Client: The target is a DUF493 domain-containing protein from Granulosicoccus, possibly just one domain of it: MSQETLIDFPADIAVKAMGLNQNDFETLVTQLLEPLLGSQVATVTTLSSKGGKYLSVSVRFTATNLEQLHAIYAALRNEPRVLYTL

The starting design is a 91-residue minibinder: GSSSSSSSGRLLAEMRKEYEDGEYPYQAEARLDDKGLWLIFAERDKKVKERVQRFENKLREMVLDDIEEKGELTEETIEKVIEEIEEFFAQ

Predicted starting complex, target first:
Amino acid sequence: MSQETLIDFPADIAVKAMGLNQNDFETLVTQLLEPLLGSQVATVTTLSSKGGKYLSVSVRFTATNLEQLHAIYAALRNEPRVLYTL
Amino acid sequence: GSSSSSSSGRLLAEMRKEYEDGEYPYQAEARLDDKGLWLIFAERDKKVKERVQRFENKLREMVLDDIEEKGELTEETIEKVIEEIEEFFAQ
Repeated sequence: MSQETLIDFPADIAVKAMGLNQNDFETLVTQLLEPLLGSQVATVTTLSSKGGKYLSVSVRFTATNLEQLHAIYAALRNEPRVLYTL
Repeated sequence: GSSSSSSSGRLLAEMRKEYEDGEYPYQAEARLDDKGLWLIFAERDKKVKERVQRFENKLREMVLDDIEEKGELTEETIEKVIEEIEEFFAQ
């Protein structure tokens, strides 16, 4: 198996992290990803669950290569406050 | 815990759709691992950008609400998301 993805770079994508809706969760996610975004300013949006208990943070940016995406996924996987991804 | 750490999760689906003029609106990839489903849309055509963003937000809302109701991400929720992705790809 030689390819890990068929996505052509550069690509406009959003990564999405979900966790408990606490005031600092959005900041946690954006700060976690900031060093991986390579100087660009990402577009960040949030969406809360119906009862407000959970928050989804979407970070939209231009990904330049697969290595960058893998680093982002690893960061999200290793962060205990990121409960789920989409 | 790194007992089940692997490269990038299990590939569930991928999509590359091209229009007749050689332009394609997006590429997509979905993978499943222990933290859930990783859905990536690479948007190339601004005409489809709003449709993809609306779909992504629909999925985010559905998953968030299900997790709140059930207390965790369940296989039932993952199956619903996969069905929605397949329907979106069929359009």

Where does it sit?

Consultant: The binder's second and third strands meet the target's N-terminal stretch, helix residues Tyr73 and Arg77, and C-terminal Thr85 and Leu86. Its helix lies across the target's sheet, over Lys16, Met18 and Leu47, and reaches the loop around Gly51. All structures and outcomes here come from computation, not measurement. Each variant is compared with its parent, the best design so far.

Client: What does Glu14Tyr do in the binder's first strand?

Consultant: It is predicted to be tolerated, without improving on the parent. Both side chains rest against target Leu6, so an aromatic ring seems to add little. Nearby contacts are gained and others lost, including binder Asp34's salt bridge to target Arg77.

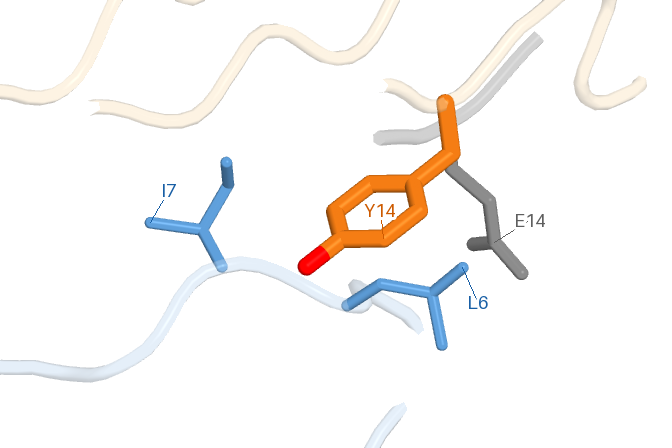
Glu14Tyr beside target Leu6 and Ile7, with the old side chain gray, the new one orange and target residues blue. Dashes in these pictures mark polar contacts in a single prediction; only those that persist from model to model count as bonds in the text.

Client: And Ser4Leu, in the N-terminal loop?

Consultant: That is a predicted gain, and the variant becomes the parent. Neither serine nor leucine holds a steady contact with the target, so the interface does not explain it.

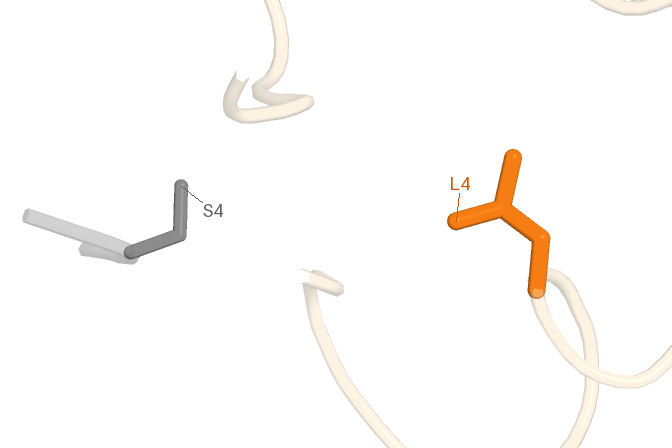
Ser4Leu, with the old binder laid onto the new pose and no target residue close enough to draw.

Client: How does Arg44Gln fare, in the loop after the third strand?

Consultant: It is computed to be neutral, and the parent stays. Arginine hydrogen-bonds to the backbone of target Asp8 and Pro10, while the shorter glutamine makes no lasting contact. Those bonds appear dispensable.

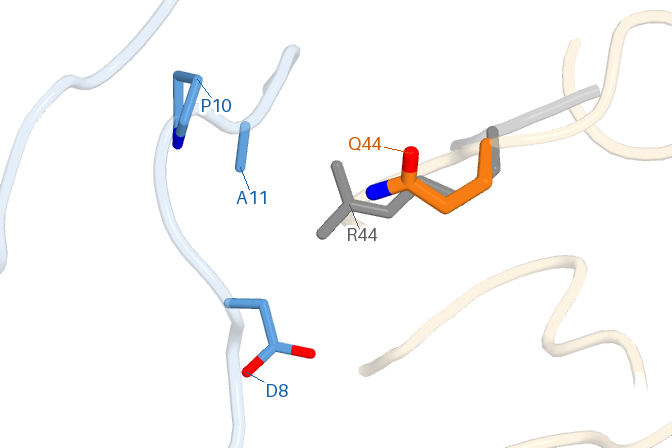
Arg44Gln near target Asp8, Pro10 and Ala11.

Client: What about Ile40Trp, in the third strand?

Consultant: It is predicted to be severely damaging. Isoleucine packs against target Ile13, whereas the tryptophan variant cannot be placed on the target with confidence. The likely reason is that this hydrophobic spot has no room for a double ring.

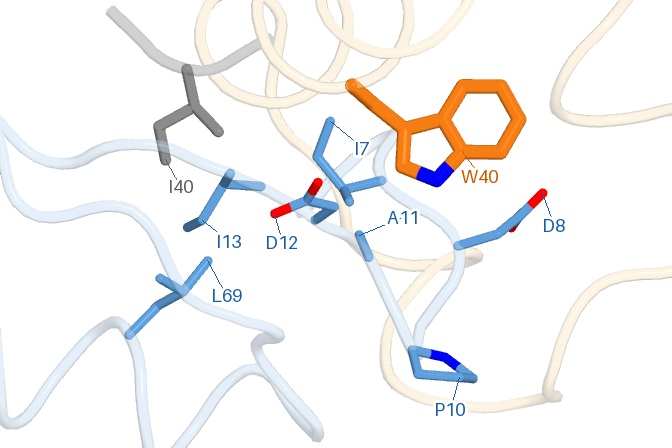
Ile40Trp laid onto the earlier design's pose, with target Ile7, Pro10, Ile13 and Leu69 among the residues drawn.

Client: And Phe41Trp, next door?

Consultant: A large predicted loss. Phenylalanine only grazes target Asp12 and Ile13, and tryptophan merely adds a brush with Ala14, which explains little. Binder Asp34, Lys35 and Arg44 lose polar contacts, so the larger ring may disturb the binder's own packing.

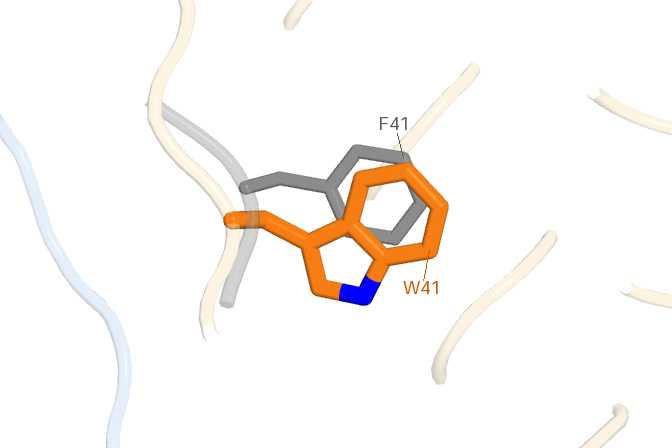
Phe41Trp, with no target residue near enough to draw.

Client: What happens with Glu56Lys, in the helix?

Consultant: The variant is predicted to bind much more weakly. Glutamate forms salt bridges with target Lys16 and Arg60. Lysine hydrogen-bonds to the backbone of target Ala14, but puts a positive charge beside Lys16, and binder Leu39 loses its backbone bond to that residue. This basic patch seems to need an acidic partner.

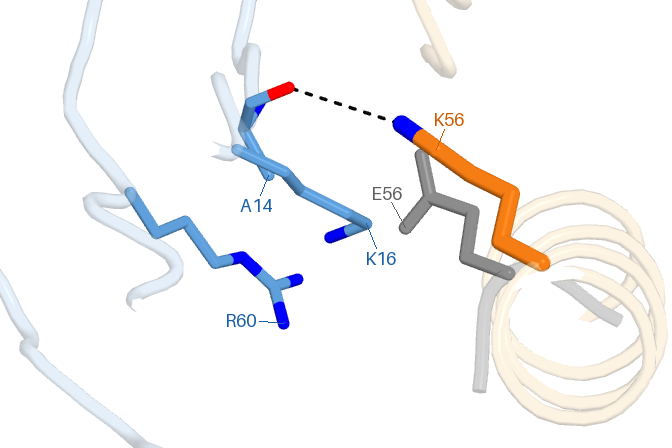
Glu56Lys with target Ala14, Lys16 and Arg60.

Client: And Glu61Tyr, further along the helix?

Consultant: It is level with the parent by the score and is not kept. Glutamate hardly reaches target Leu47, while tyrosine packs against it, as does binder Asn57 in this variant. The extra packing brings no clear predicted benefit.

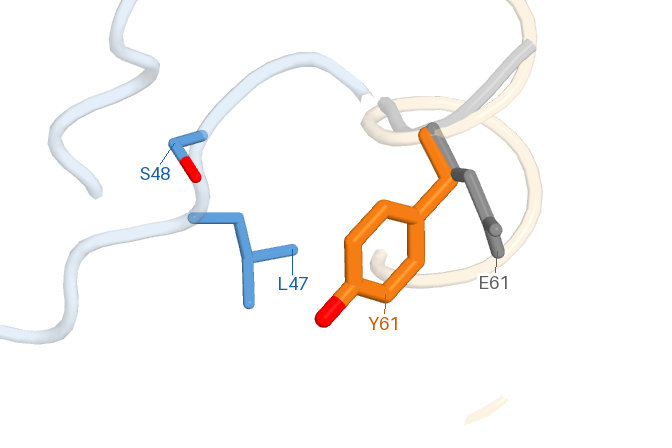
Glu61Tyr beside target Leu47 and Ser48.

Client: What does Glu43Ile do in the third strand?

Consultant: It is predicted to be advantageous, and joins Ser4Leu in the parent. Glutamate makes a salt bridge with target Arg60 but sits near the like charge of target Asp12. Isoleucine gives up the bridge, packs on Asp12 and forms a backbone hydrogen bond with it. Plausibly, removing the repulsion and adding a compact, branched residue suited to strands helps the backbones pair.

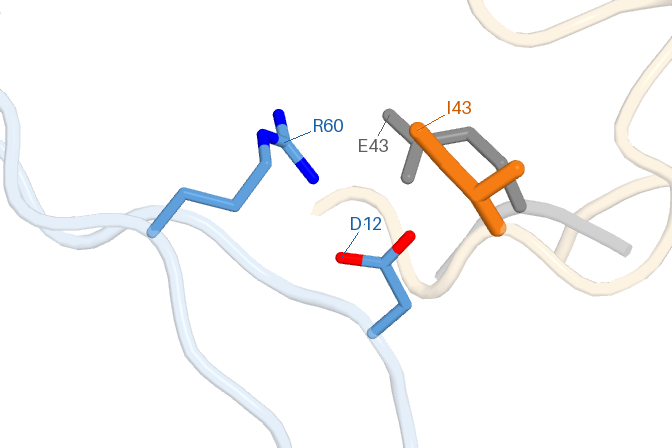
Glu43Ile with target Asp12 and Arg60.

Client: How about Gln27Phe+Gln53Glu?

Consultant: The pair is predicted to be tolerated, leaving the parent unchanged. In the second strand, Phe27 trades glutamine's hydrogen bonds to target Leu6 and Asp8 for packing on Leu6 and Ile7. In the helix, Glu53 still lies against target Arg60 and adds a salt bridge to it. The effects may cancel or both be small; this variant cannot separate them.

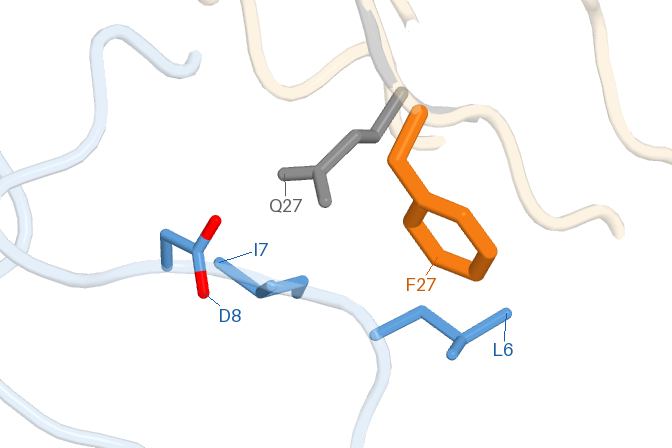
Gln27Phe beside target Leu6, Ile7 and Asp8.

Client: And Trp38Ile+Glu61Gln?

Consultant: This variant is predicted to bind more tightly, and both substitutions are carried forward. In the third strand, Ile38 keeps tryptophan's packing on target Tyr73 with less bulk. Gln61 hydrogen-bonds to the backbone of target Ser48, using an amide donor that glutamate lacks. Binder Lys35 also settles against target Leu83 and Tyr84, and Asn57 against Leu47. Neither substitution can take the credit alone.

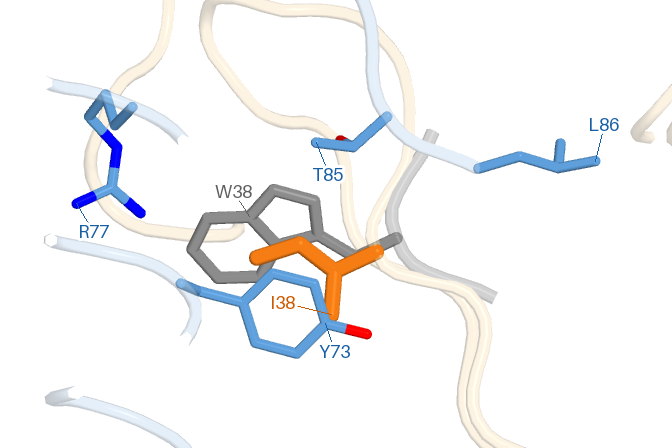
Trp38Ile with target Tyr73, Arg77, Thr85 and Leu86.

Client: What about Ser7Glu, in the N-terminal loop?

Consultant: It is computed to be neutral and is not adopted. Neither residue engages the target steadily, so the added charge has no evident partner.

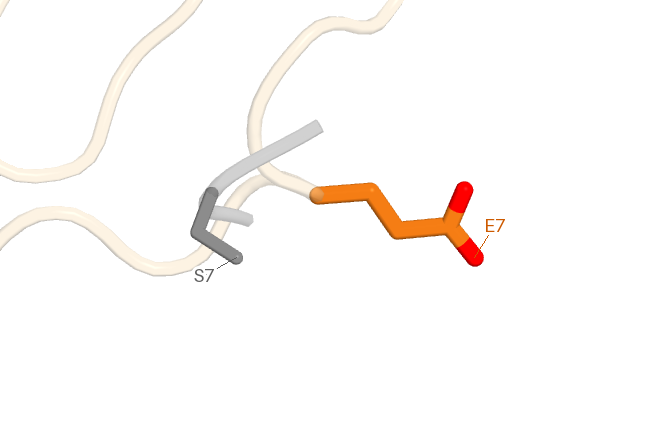
Ser7Glu, with the old binder laid onto the new pose and no target residue within drawing range.

Client: And Ser8Gly beside it?

Consultant: There is no predicted gain or loss, so serine stays. This loop position has no stable contact either way. Binder Arg31 loses its hydrogen bond to the backbone of target Glu4, at no apparent cost.

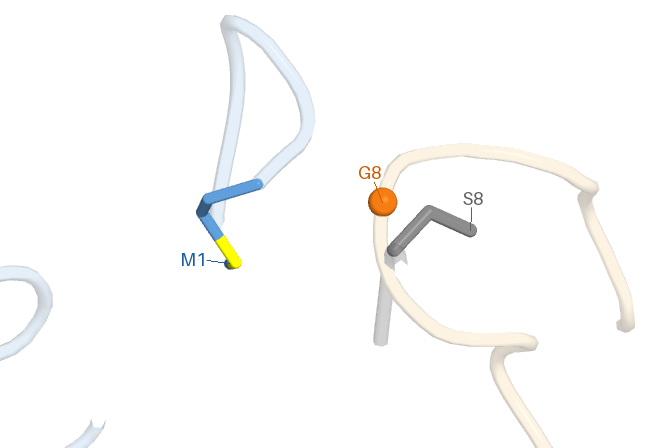
Ser8Gly near target Met1.

Client: What does Ser2Ala do?

Consultant: It ties with the parent by the score and is set aside. Dropping the hydroxyl at the binder's tip changes no steady contact, as neither residue makes one.

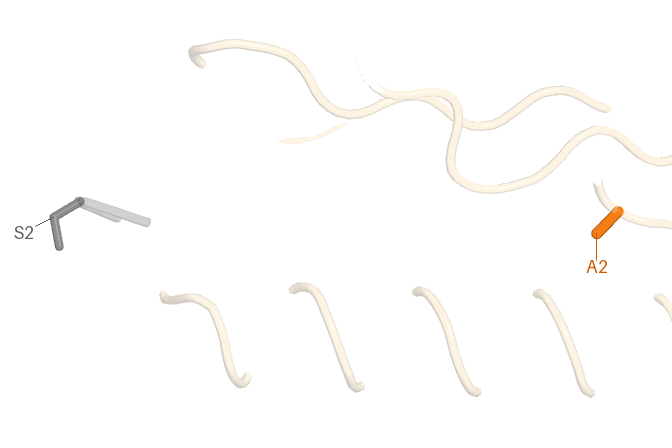
Ser2Ala, with the old binder laid onto the new pose and no target residue close enough to show.

Client: How does Glu68Leu fare, late in the helix?

Consultant: It is computed to be strongly unfavorable. Glutamate hydrogen-bonds to target Ser49 and the backbone of Gly51, Gly52 and Lys53. Leucine packs on target Leu47, Ser49 and Tyr54 but cannot make those bonds, and the pose shifts. The loop's backbone amides probably cradle the carboxylate and so hold the helix in place.

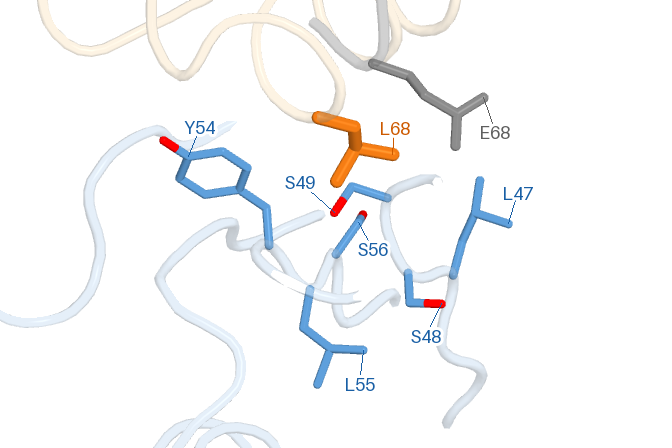
Glu68Leu, with the old binder laid onto the new pose and target Leu47, Ser49 and Tyr54 among the residues drawn.

Client: And Ala28Arg, in the second strand?

Consultant: It is inferior to the parent by the score. Both residues only skim target Ile7. Binder Arg44 loses its bonds to the target backbone, but Arg44Gln sheds those without penalty, so the contacts leave this result unexplained.

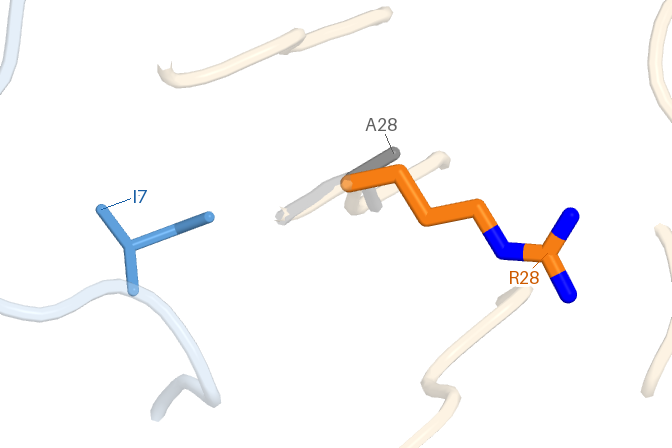
Ala28Arg near target Ile7.

Client: What happens with Leu37Tyr+Arg60Phe?

Consultant: Together they give a large predicted loss. In the third strand, Tyr37 still packs on target Leu86 but loses leucine's backbone bonds to Thr85 and Leu86. In the helix, Phe60 keeps packing on target Lys16 and Leu86, but lacks arginine's hydrogen bonds to Thr45 and Ser56 and its packing on Leu47 and Ser58. Binder Lys35 also lets go of the backbone around target Arg77. The lost hydrogen bonds are a likely cause, though either substitution could be responsible.

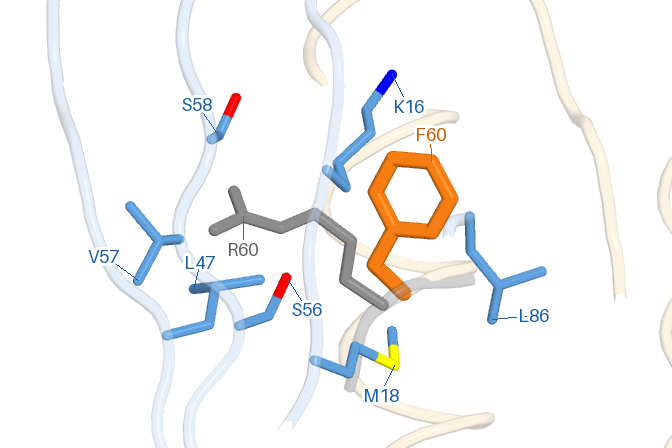
Arg60Phe with target residues including Lys16, Leu47, Ser56 and Leu86.

Client: And Arg31Asn, in the second strand?

Consultant: It is predicted to be tolerated, and the parent stands. Arginine hydrogen-bonds to the backbone of target Glu4, while asparagine has no steady contact. As Ser8Gly also suggests, that bond matters little.

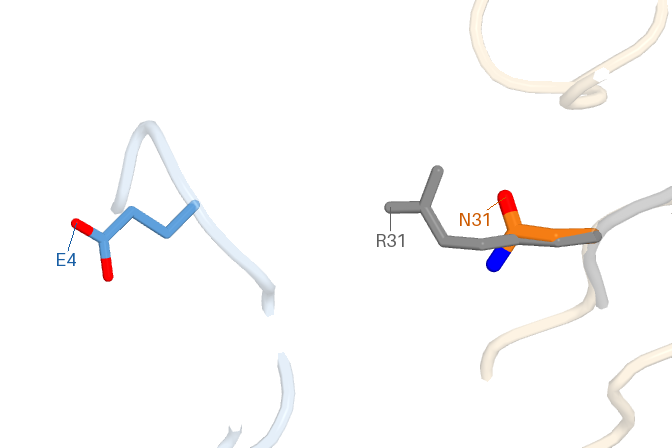
Arg31Asn near target Glu4.

Client: What about Glu14Arg?

Consultant: The charge reversal is computed to be neutral and is not kept. Arginine leans on target Leu6 just as glutamate and tyrosine do, so this contact seems indifferent to charge.

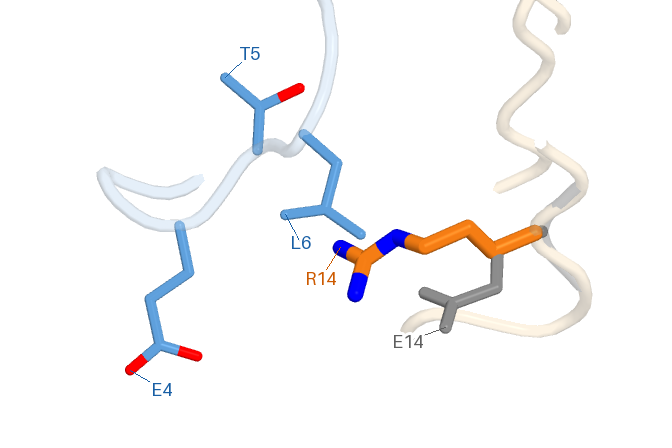
Glu14Arg with target Glu4, Thr5 and Leu6.

Client: And Ile43Tyr?

Consultant: It is predicted to be highly damaging. Tyrosine keeps the backbone bond to target Asp12, packs on Asp12 and Arg60, and hydrogen-bonds to the latter. Yet binder Gln27 loses contacts with target Asp8, and Lys35 with Leu83. The ring may be too bulky here, gaining local contacts while unsettling distant ones.

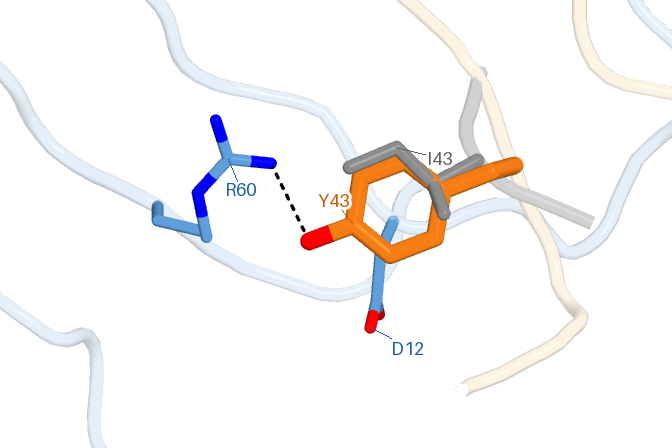
Ile43Tyr with target Asp12 and Arg60.

Client: Which design comes out best overall?

Consultant: The one carrying Ser4Leu+Trp38Ile+Glu43Ile+Glu61Gln. It is far superior to the start by the score, with a confidently predicted interface, though whether it really binds is unknown.

Its sequence is: GSSLSSSSGRLLAEMRKEYEDGEYPYQAEARLDDKGLILIFAIRDKKVKERVQRFENKLRQMVLDDIEEKGELTEETIEKVIEEIEEFFAQ

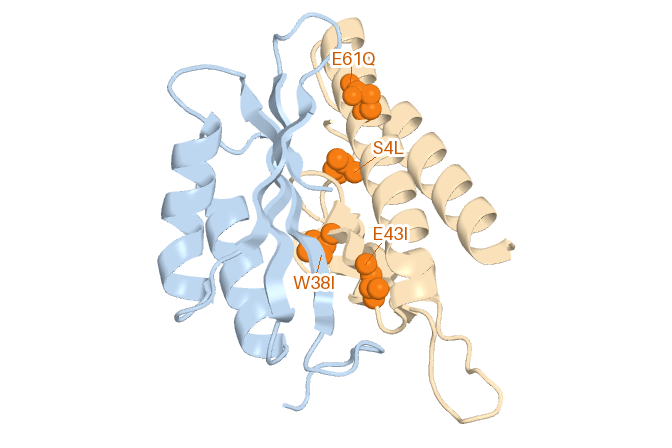
The final complex, with the target pale blue, the binder pale orange and side chains that differ from the start as orange spheres.

Client: So what does this target want from a binder?

Consultant: The predictions favor a third strand that bonds to the target's backbone and carries compact hydrophobic side chains: Ile40 against target Ile13, and Ile43 beside target Asp12. In the helix, they favor acidic Glu56 facing target Lys16 and Arg60, and Glu68 bonding into the target's Ser49 to Lys53 loop.

Binder Ile38 with Gln61 is favored as a pair, and Leu37 with Arg60 is best preserved as a pair. Leu4 helps for reasons the contacts do not show. Binder Lys35, against the target's backbone near Arg77, and Leu64, on its sheet, make extensive modelled contacts, but no variant tests them.

The predictions argue against tryptophan at binder positions 40 and 41, tyrosine at 43, lysine at 56, leucine at 68 and, less strongly, arginine at 28. Positions 2, 7, 8, 14, 31 and 44 accept the substitutions tried. Above all, they favor keeping the helix's polar anchors and a snug strand over adding bulk for more contacts.